The target was TATA-binding protein interacting (TIP20) domain-containing protein, from Protostomia.

Target sequence: MASVSYHIANLLEKMTSSDKDFRFMATNDLMGELQKDSIKLDDDSERKVVKMLLKLLEDKNGEVQNLAVKCLGPLVNKVKEFQVETIVDTLCSNMLSDKEQLRDISSIGLKTVISELPPSSTTLAANICKKITGRLTSAIGKQEDVSVQLEALDILGDLLSRFGGETETTHFYKDNNLGSQGSFLPAGP

Starting minibinder: MSEAEREFREVLAEFRELLRAYKQKHRRRARRRRELERAARAGSREAIEALEAFERDAPRENALVPLLIRKVERLQEIVDRIERRR

All structures and effects described here were computed, with outcomes judged from interface scores, and none was measured in an experiment.

The first mutant, V79N/E83F, was level with the starting design by the score. In the binder's second helix, Val79 had rested against target Phe163, whereas Asn79 formed a hydrogen bond to the backbone of target Gly165. Binder Phe83 only grazed target Phe163, much as the glutamate had. The binder shifted, bringing its Tyr22 onto target Val146 and taking its Val72 off target Leu156. These gains and losses may have cancelled, and the starting design remained the incumbent.

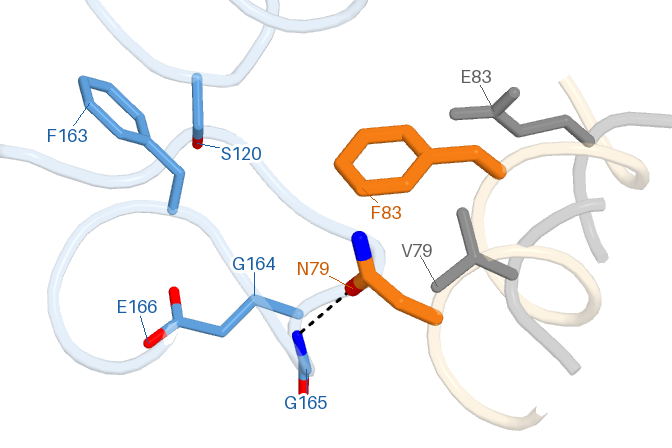
V79N and E83F are shown near target Ser120, Phe163 and Gly165, with old side chains in gray, new ones in orange and target residues in blue. Each close-up shows one of several predicted models, with close polar atoms joined by dashes; a bond that most other predictions lack is treated as absent in the text.

N62R/V79D was predicted to boost binding and became the incumbent. Binder Asn62 had hardly reached the target, but the longer Arg62 lay against target Val146. Binder Asp79 exchanged the valine's contact with target Phe163 for hydrogen bonds to the target's Gly165 backbone, His171 and Tyr173. The pose moved, so that binder Arg9 bonded to the backbone of target Ser161 and Gly164, while binder Leu75 left target Leu160. A carboxylate can accept hydrogen bonds that valine cannot, but Asn79 had also reached Gly165 without a gain, and neither replacement could be credited separately.

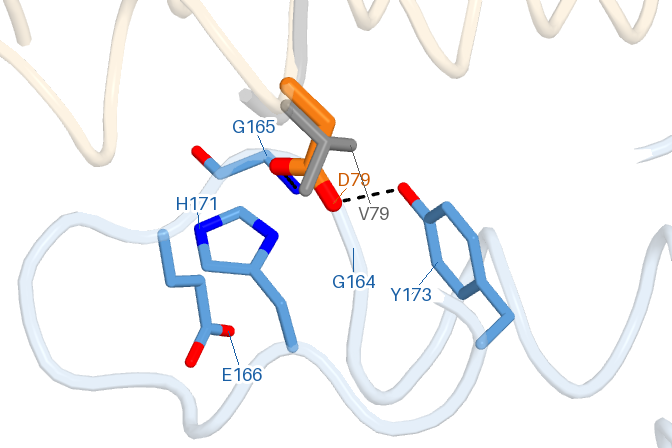
V79D is shown with target Gly165, His171 and Tyr173, with the old binder superposed on the new pose.

The calculation favored the single replacement Q76F, which was carried forward. Binder Gln76 had lain against target Tyr173 and Asn177. The phenylalanine instead settled among the target's Thr133, Thr137, Leu160, Phe172 and Phe184. On the same binder helix, Val65, Ile69 and Val72 gained contacts with target Val146, Leu153 and Phe184, respectively, although the hydrogen bonds from binder Arg9 disappeared. The likely reason for the gain was that a hydrophobic side chain suited this largely nonpolar pocket better than an amide, which is costly to remove from water.

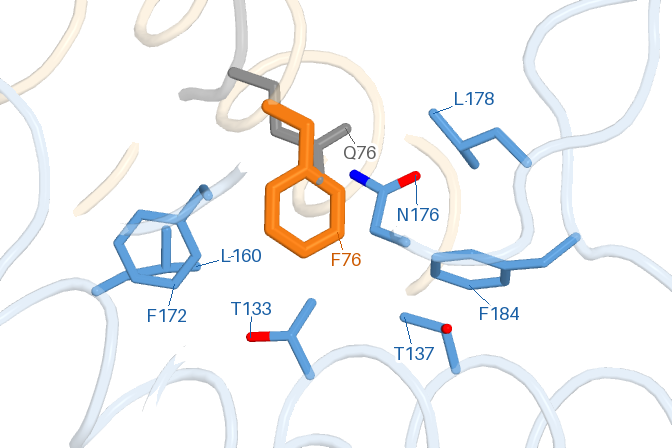
Q76F is shown among target Thr133, Thr137, Leu160, Phe172 and Phe184.

F76L/E83L made no appreciable difference to predicted binding, so the incumbent kept Phe76. Of the target residues that had surrounded the ring, the smaller Leu76 retained only Phe172. Binder Leu83 touched target Thr170, as Glu83 had. The thinner packing did not explain the unchanged result. Hydrophobic character at position 76 may have mattered more than the ring itself, though compensation by Leu83 could not be excluded.

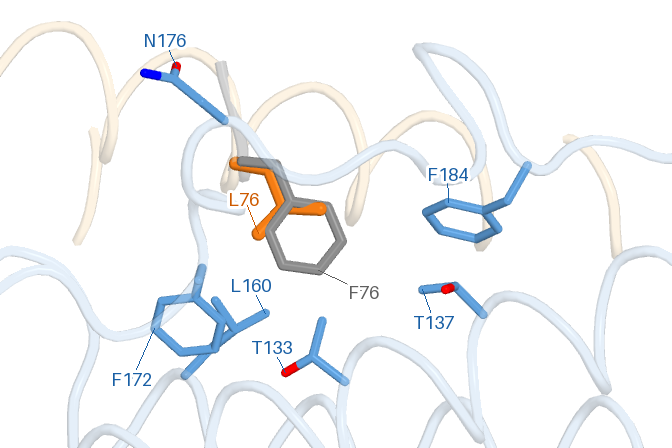
F76L is shown with target Thr133, Leu160, Phe172 and Phe184.

The mutant D79A/E83L was neither superior nor inferior by the score, and it was not retained. Binder Ala79 gave up the aspartate's hydrogen bond to target Gly165 and its contact with target Phe172, sitting against target Gly164 instead. Binder Leu83 lay along the target loop from Gly165 to Glu168. Either the hydrogen bond contributed little, or the new packing along the loop made up for it.

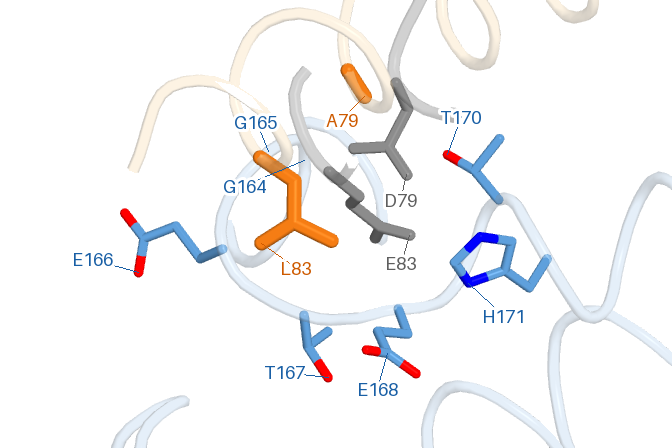
D79A and E83L are shown beside the target loop from Gly164 to His171.

On its own, E83F left predicted binding about where it was. The ring extended the glutamate's contact with target Thr170 to the neighboring Glu168 and Thr169, and binder Arg16 gained a salt bridge to target Asp154. Covering more of this polar loop with a hydrophobic group apparently offered little, and the binder kept Glu83.

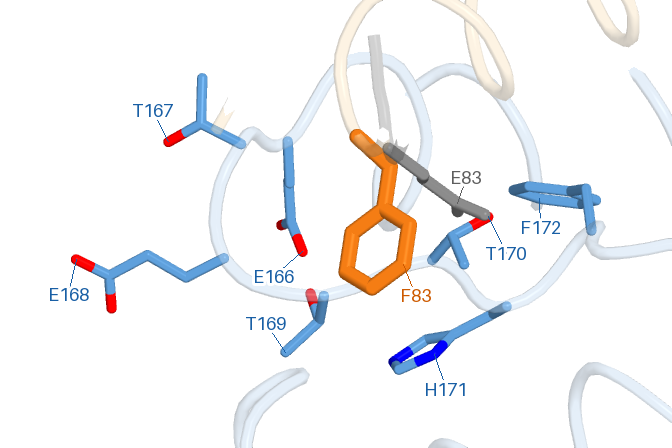
E83F is shown with target Glu168, Thr169 and Thr170.

The calculation was indifferent to E83T. The short threonine only skimmed the target loop around Thr170, and elsewhere binder Glu73 lost its hydrogen bond to target Ser183. Since a large aromatic residue and a small polar one had both performed like glutamate, position 83, near the end of the binder's second helix, seemed to bear little of the interface. The incumbent was unchanged.

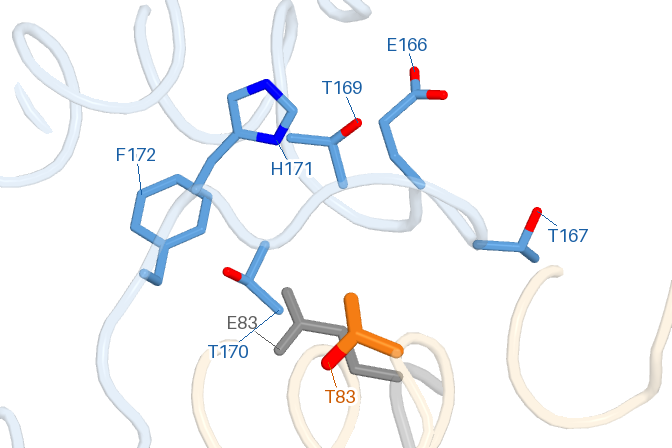
E83T is shown near target Glu166, Thr167, Thr169 and Thr170.

E73D gave a predicted binder comparable to the incumbent and was set aside. Binder Glu73 had contacted target Ser183 and Phe184, hydrogen bonding to the serine and to the phenylalanine's backbone. The shorter Asp73 lay against target Asn177 and Leu178 and bonded to the backbone of target Leu178 and Gly179. Binder Arg9 recovered its hydrogen bonds, while binder Ile69 and Val72 lost some hydrophobic packing. One way of engaging this target loop appeared to have been traded for another of similar worth.

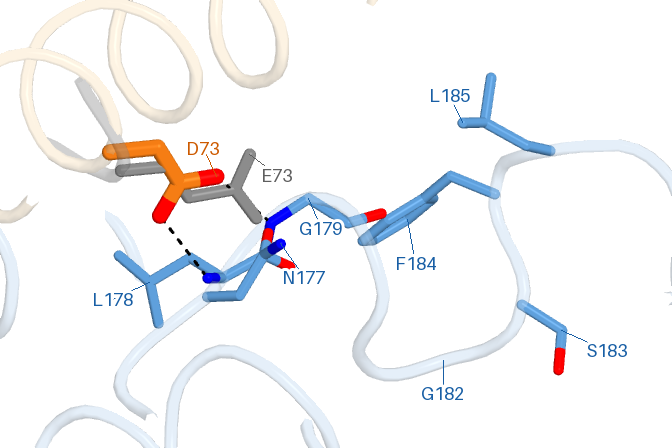
E73D is shown with target Asn177, Leu178, Gly179, Ser183 and Phe184.

R16Q/E73L was predicted neither to boost nor to diminish binding. In the binder's first helix, Gln16 preserved the hydrogen bond to the backbone of target Gly157 but, being neutral, lost the salt bridge to target Asp158. Binder Leu73 exchanged the glutamate's polar contacts for a hydrophobic one with target Leu178, and binder Val72 and Phe76 parted from target Phe184. Neither charge looked indispensable, although opposing effects could have been hidden within the pair. Both replacements were dropped.

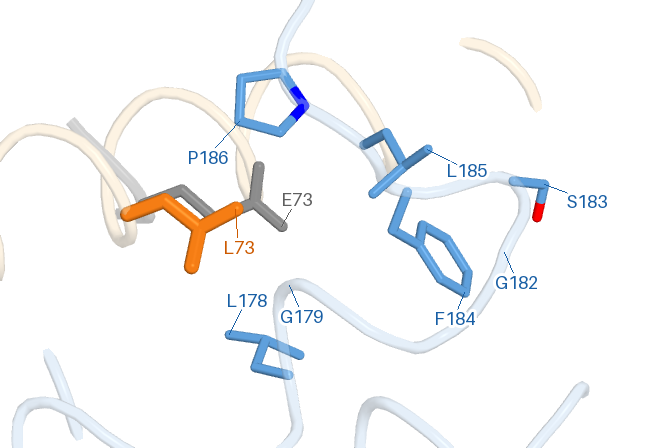
E73L is shown near target Leu178, Ser183 and Phe184.

By the score, Y22K/D79V roughly matched the incumbent, which stayed in place. Binder Lys22 leaned on target Leu150 as the tyrosine had, presumably through the hydrocarbon part of its side chain. Valine, restored at binder position 79, touched target Gly164 and Tyr173 and made no hydrogen bond to Gly165, while binder Arg86 gained one to the backbone of target Glu166. That the original valine could return without evident cost was further reason not to attribute the earlier gain to Asp79 alone.

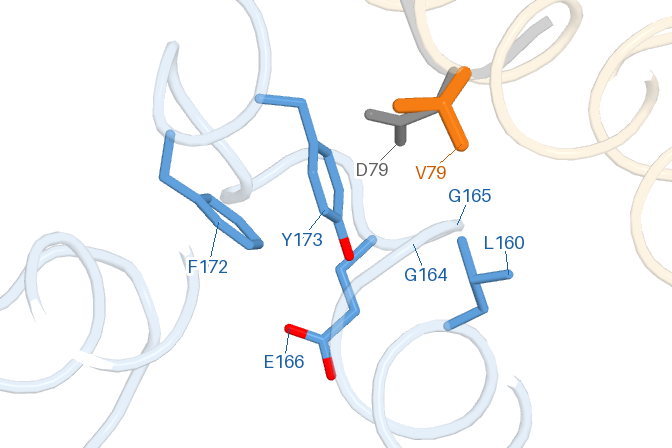
D79V is shown with target Gly164, Gly165, Phe172 and Tyr173.

R70A had no clear effect in the calculation and was not adopted. Binder Arg70 had rested on target Leu185, whereas the alanine found no lasting partner. Binder Ile69 also lost touch with that leucine, and binder Glu73 with target Ser183. Shedding these contacts without penalty suggested that this edge of the interface contributed little.

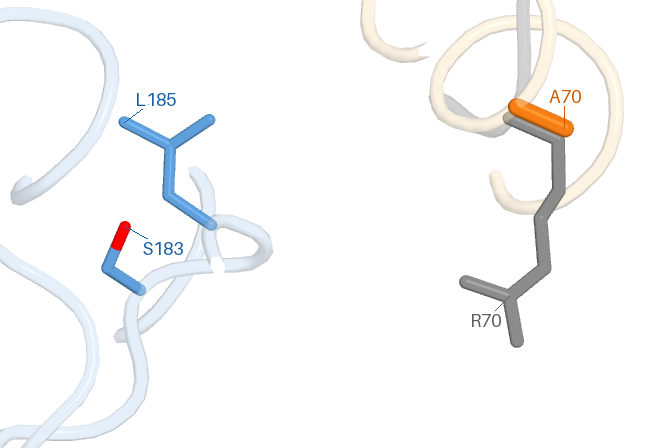
R70A is shown beside target Ser183 and Leu185.

The mutant R16Q/D79S was about as good a predicted binder as the incumbent and did not displace it. This time binder Gln16 kept neither the arginine's salt bridge to target Asp158 nor its hydrogen bond to target Gly157. Binder Ser79 bonded to the target backbone at Gly164 instead of Gly165. New hydrogen bonds joined the backbone of binder Phe76 to target Tyr173, and binder Glu83 to the backbone of target His171. They may have offset the losses, as the target loop seemed able to offer alternative polar partners.

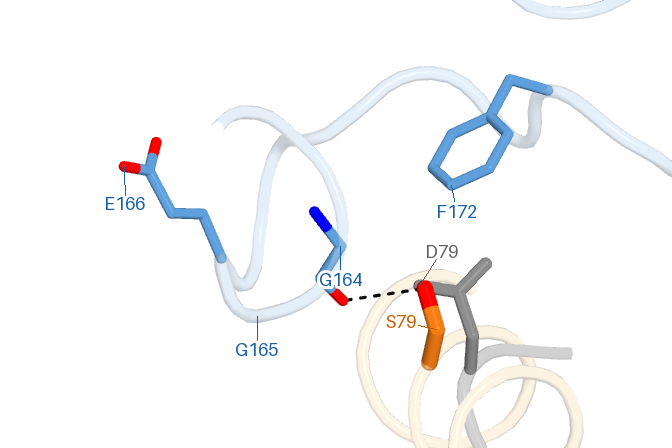
D79S is shown with target Gly164, Gly165, Glu166 and Phe172.

A30V/P66A proved superior by the score and took over as the incumbent. Direct contacts did not account for this: binder Val30 only brushed target Ser147, and binder Ala66 lost even the proline's faint contact with target Leu185. Elsewhere, binder Arg16 gained a hydrogen bond to target Ser161, binder Glu61 met target Val146 and binder Phe76 reached target Leu178, while binder Leu68 left target Leu153. Proline lacks the amide hydrogen needed for helical hydrogen bonding, so alanine may have let the second helix sit more favorably. That remained an inference, because P66A was never tested apart from A30V.

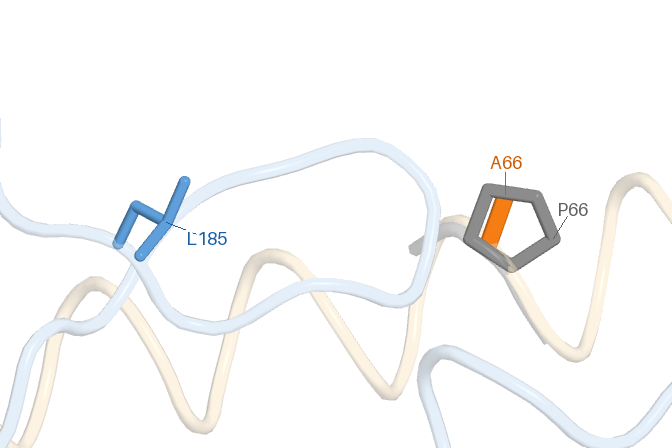
P66A is shown near target Leu185.

With R9N/R86T, predicted binding stayed much the same, and neither replacement was kept. In the binder's first helix, Arg9 had no stable partner on the target in the incumbent, and Asn9 found none either. At the binder's C-terminus, Arg86 had only grazed target Glu168, whereas Thr86 rested against target Thr167 and Glu168. Chain ends tend to be mobile, which may be why the added contact counted for little.

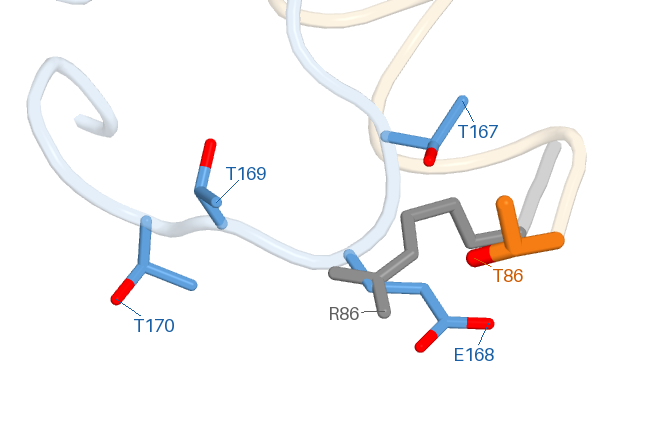
R86T is shown with target Thr167, Glu168, Thr169 and Thr170.

R27P/E73F was predicted to diminish binding and was rejected. Binder Arg27 had formed a salt bridge with target Asp104, and binder Glu73 had lain against target Phe184, but neither new residue held a stable contact. The binder shifted, bringing its Arg32 to target Leu96 and Arg103 and pulling its His26 away from target Val146, Ser147 and Leu150. A proline within the first helix plausibly disturbed the adjacent histidine as well as removing the salt bridge. Position 73 had tolerated aspartate and leucine, but the bulkier phenylalanine could have shared the blame.

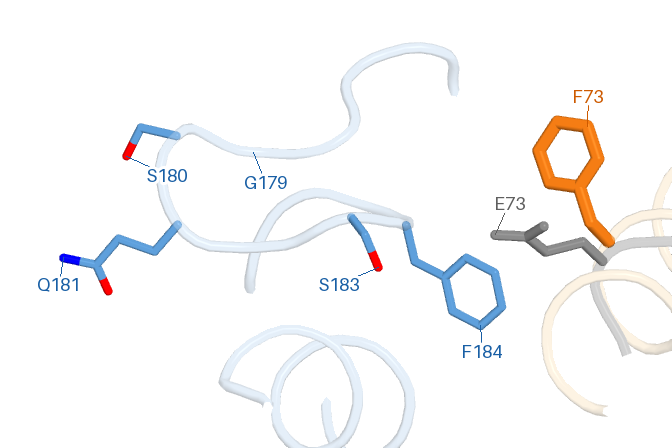
E73F is shown near target Gly179, Ser183 and Phe184.

The best design overall carried A30V/N62R/P66A/Q76F/V79D. It was far superior to the starting design by the score, and its interface was predicted with confidence.

Final minibinder: MSEAEREFREVLAEFRELLRAYKQKHRRRVRRRRELERAARAGSREAIEALEAFERDAPRERALVALLIRKVERLFEIDDRIERRR

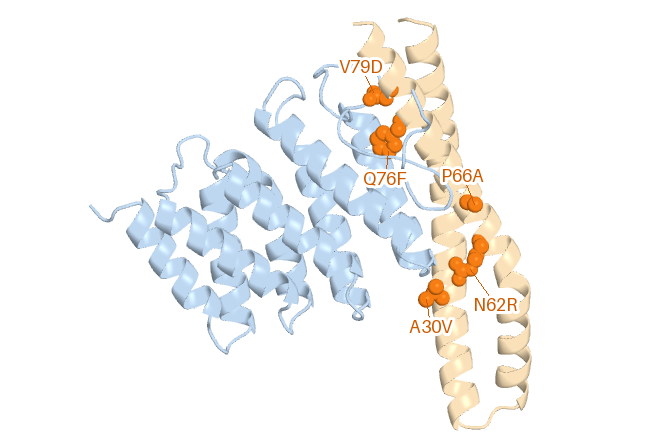
The whole final complex is shown with the target in pale blue, the binder in pale orange and the side chains that differ from the start as orange spheres.

The predictions favored a binder whose two helices laid a hydrophobic face over the target's Val146, Leu150, Leu153 and Leu160. Binder Phe8, Leu12, Phe15, Leu19, Val65, Ile69, Val72 and Leu75 supplied much of that face, although none was tested by replacement. The clearest preference was for a large hydrophobic side chain at binder position 76, in the pocket lined by target Thr133, Leu160, Leu178 and Phe184. Around this core, binder His26 bonded to target Ser147, and basic binder residues met acidic target ones: Arg16 with Asp158, Lys23 with Glu151 and Asp154, Arg27 with Asp104, and Arg34 with Glu100. The first of these salt bridges appeared dispensable.

The calculation also favored binder Arg62 with Asp79, and Val30 with Ala66, though the evidence applied only to the pairs. Binder position 79 accepted several small side chains, and the replacements tried at positions 9, 22, 70, 83 and 86 brought no predicted gain, even where they added contact with the target's polar loop. The combination to avoid, by the score, was proline at binder position 27 with phenylalanine at 73. More broadly, the predictions were consistent with keeping proline out of both binder helices.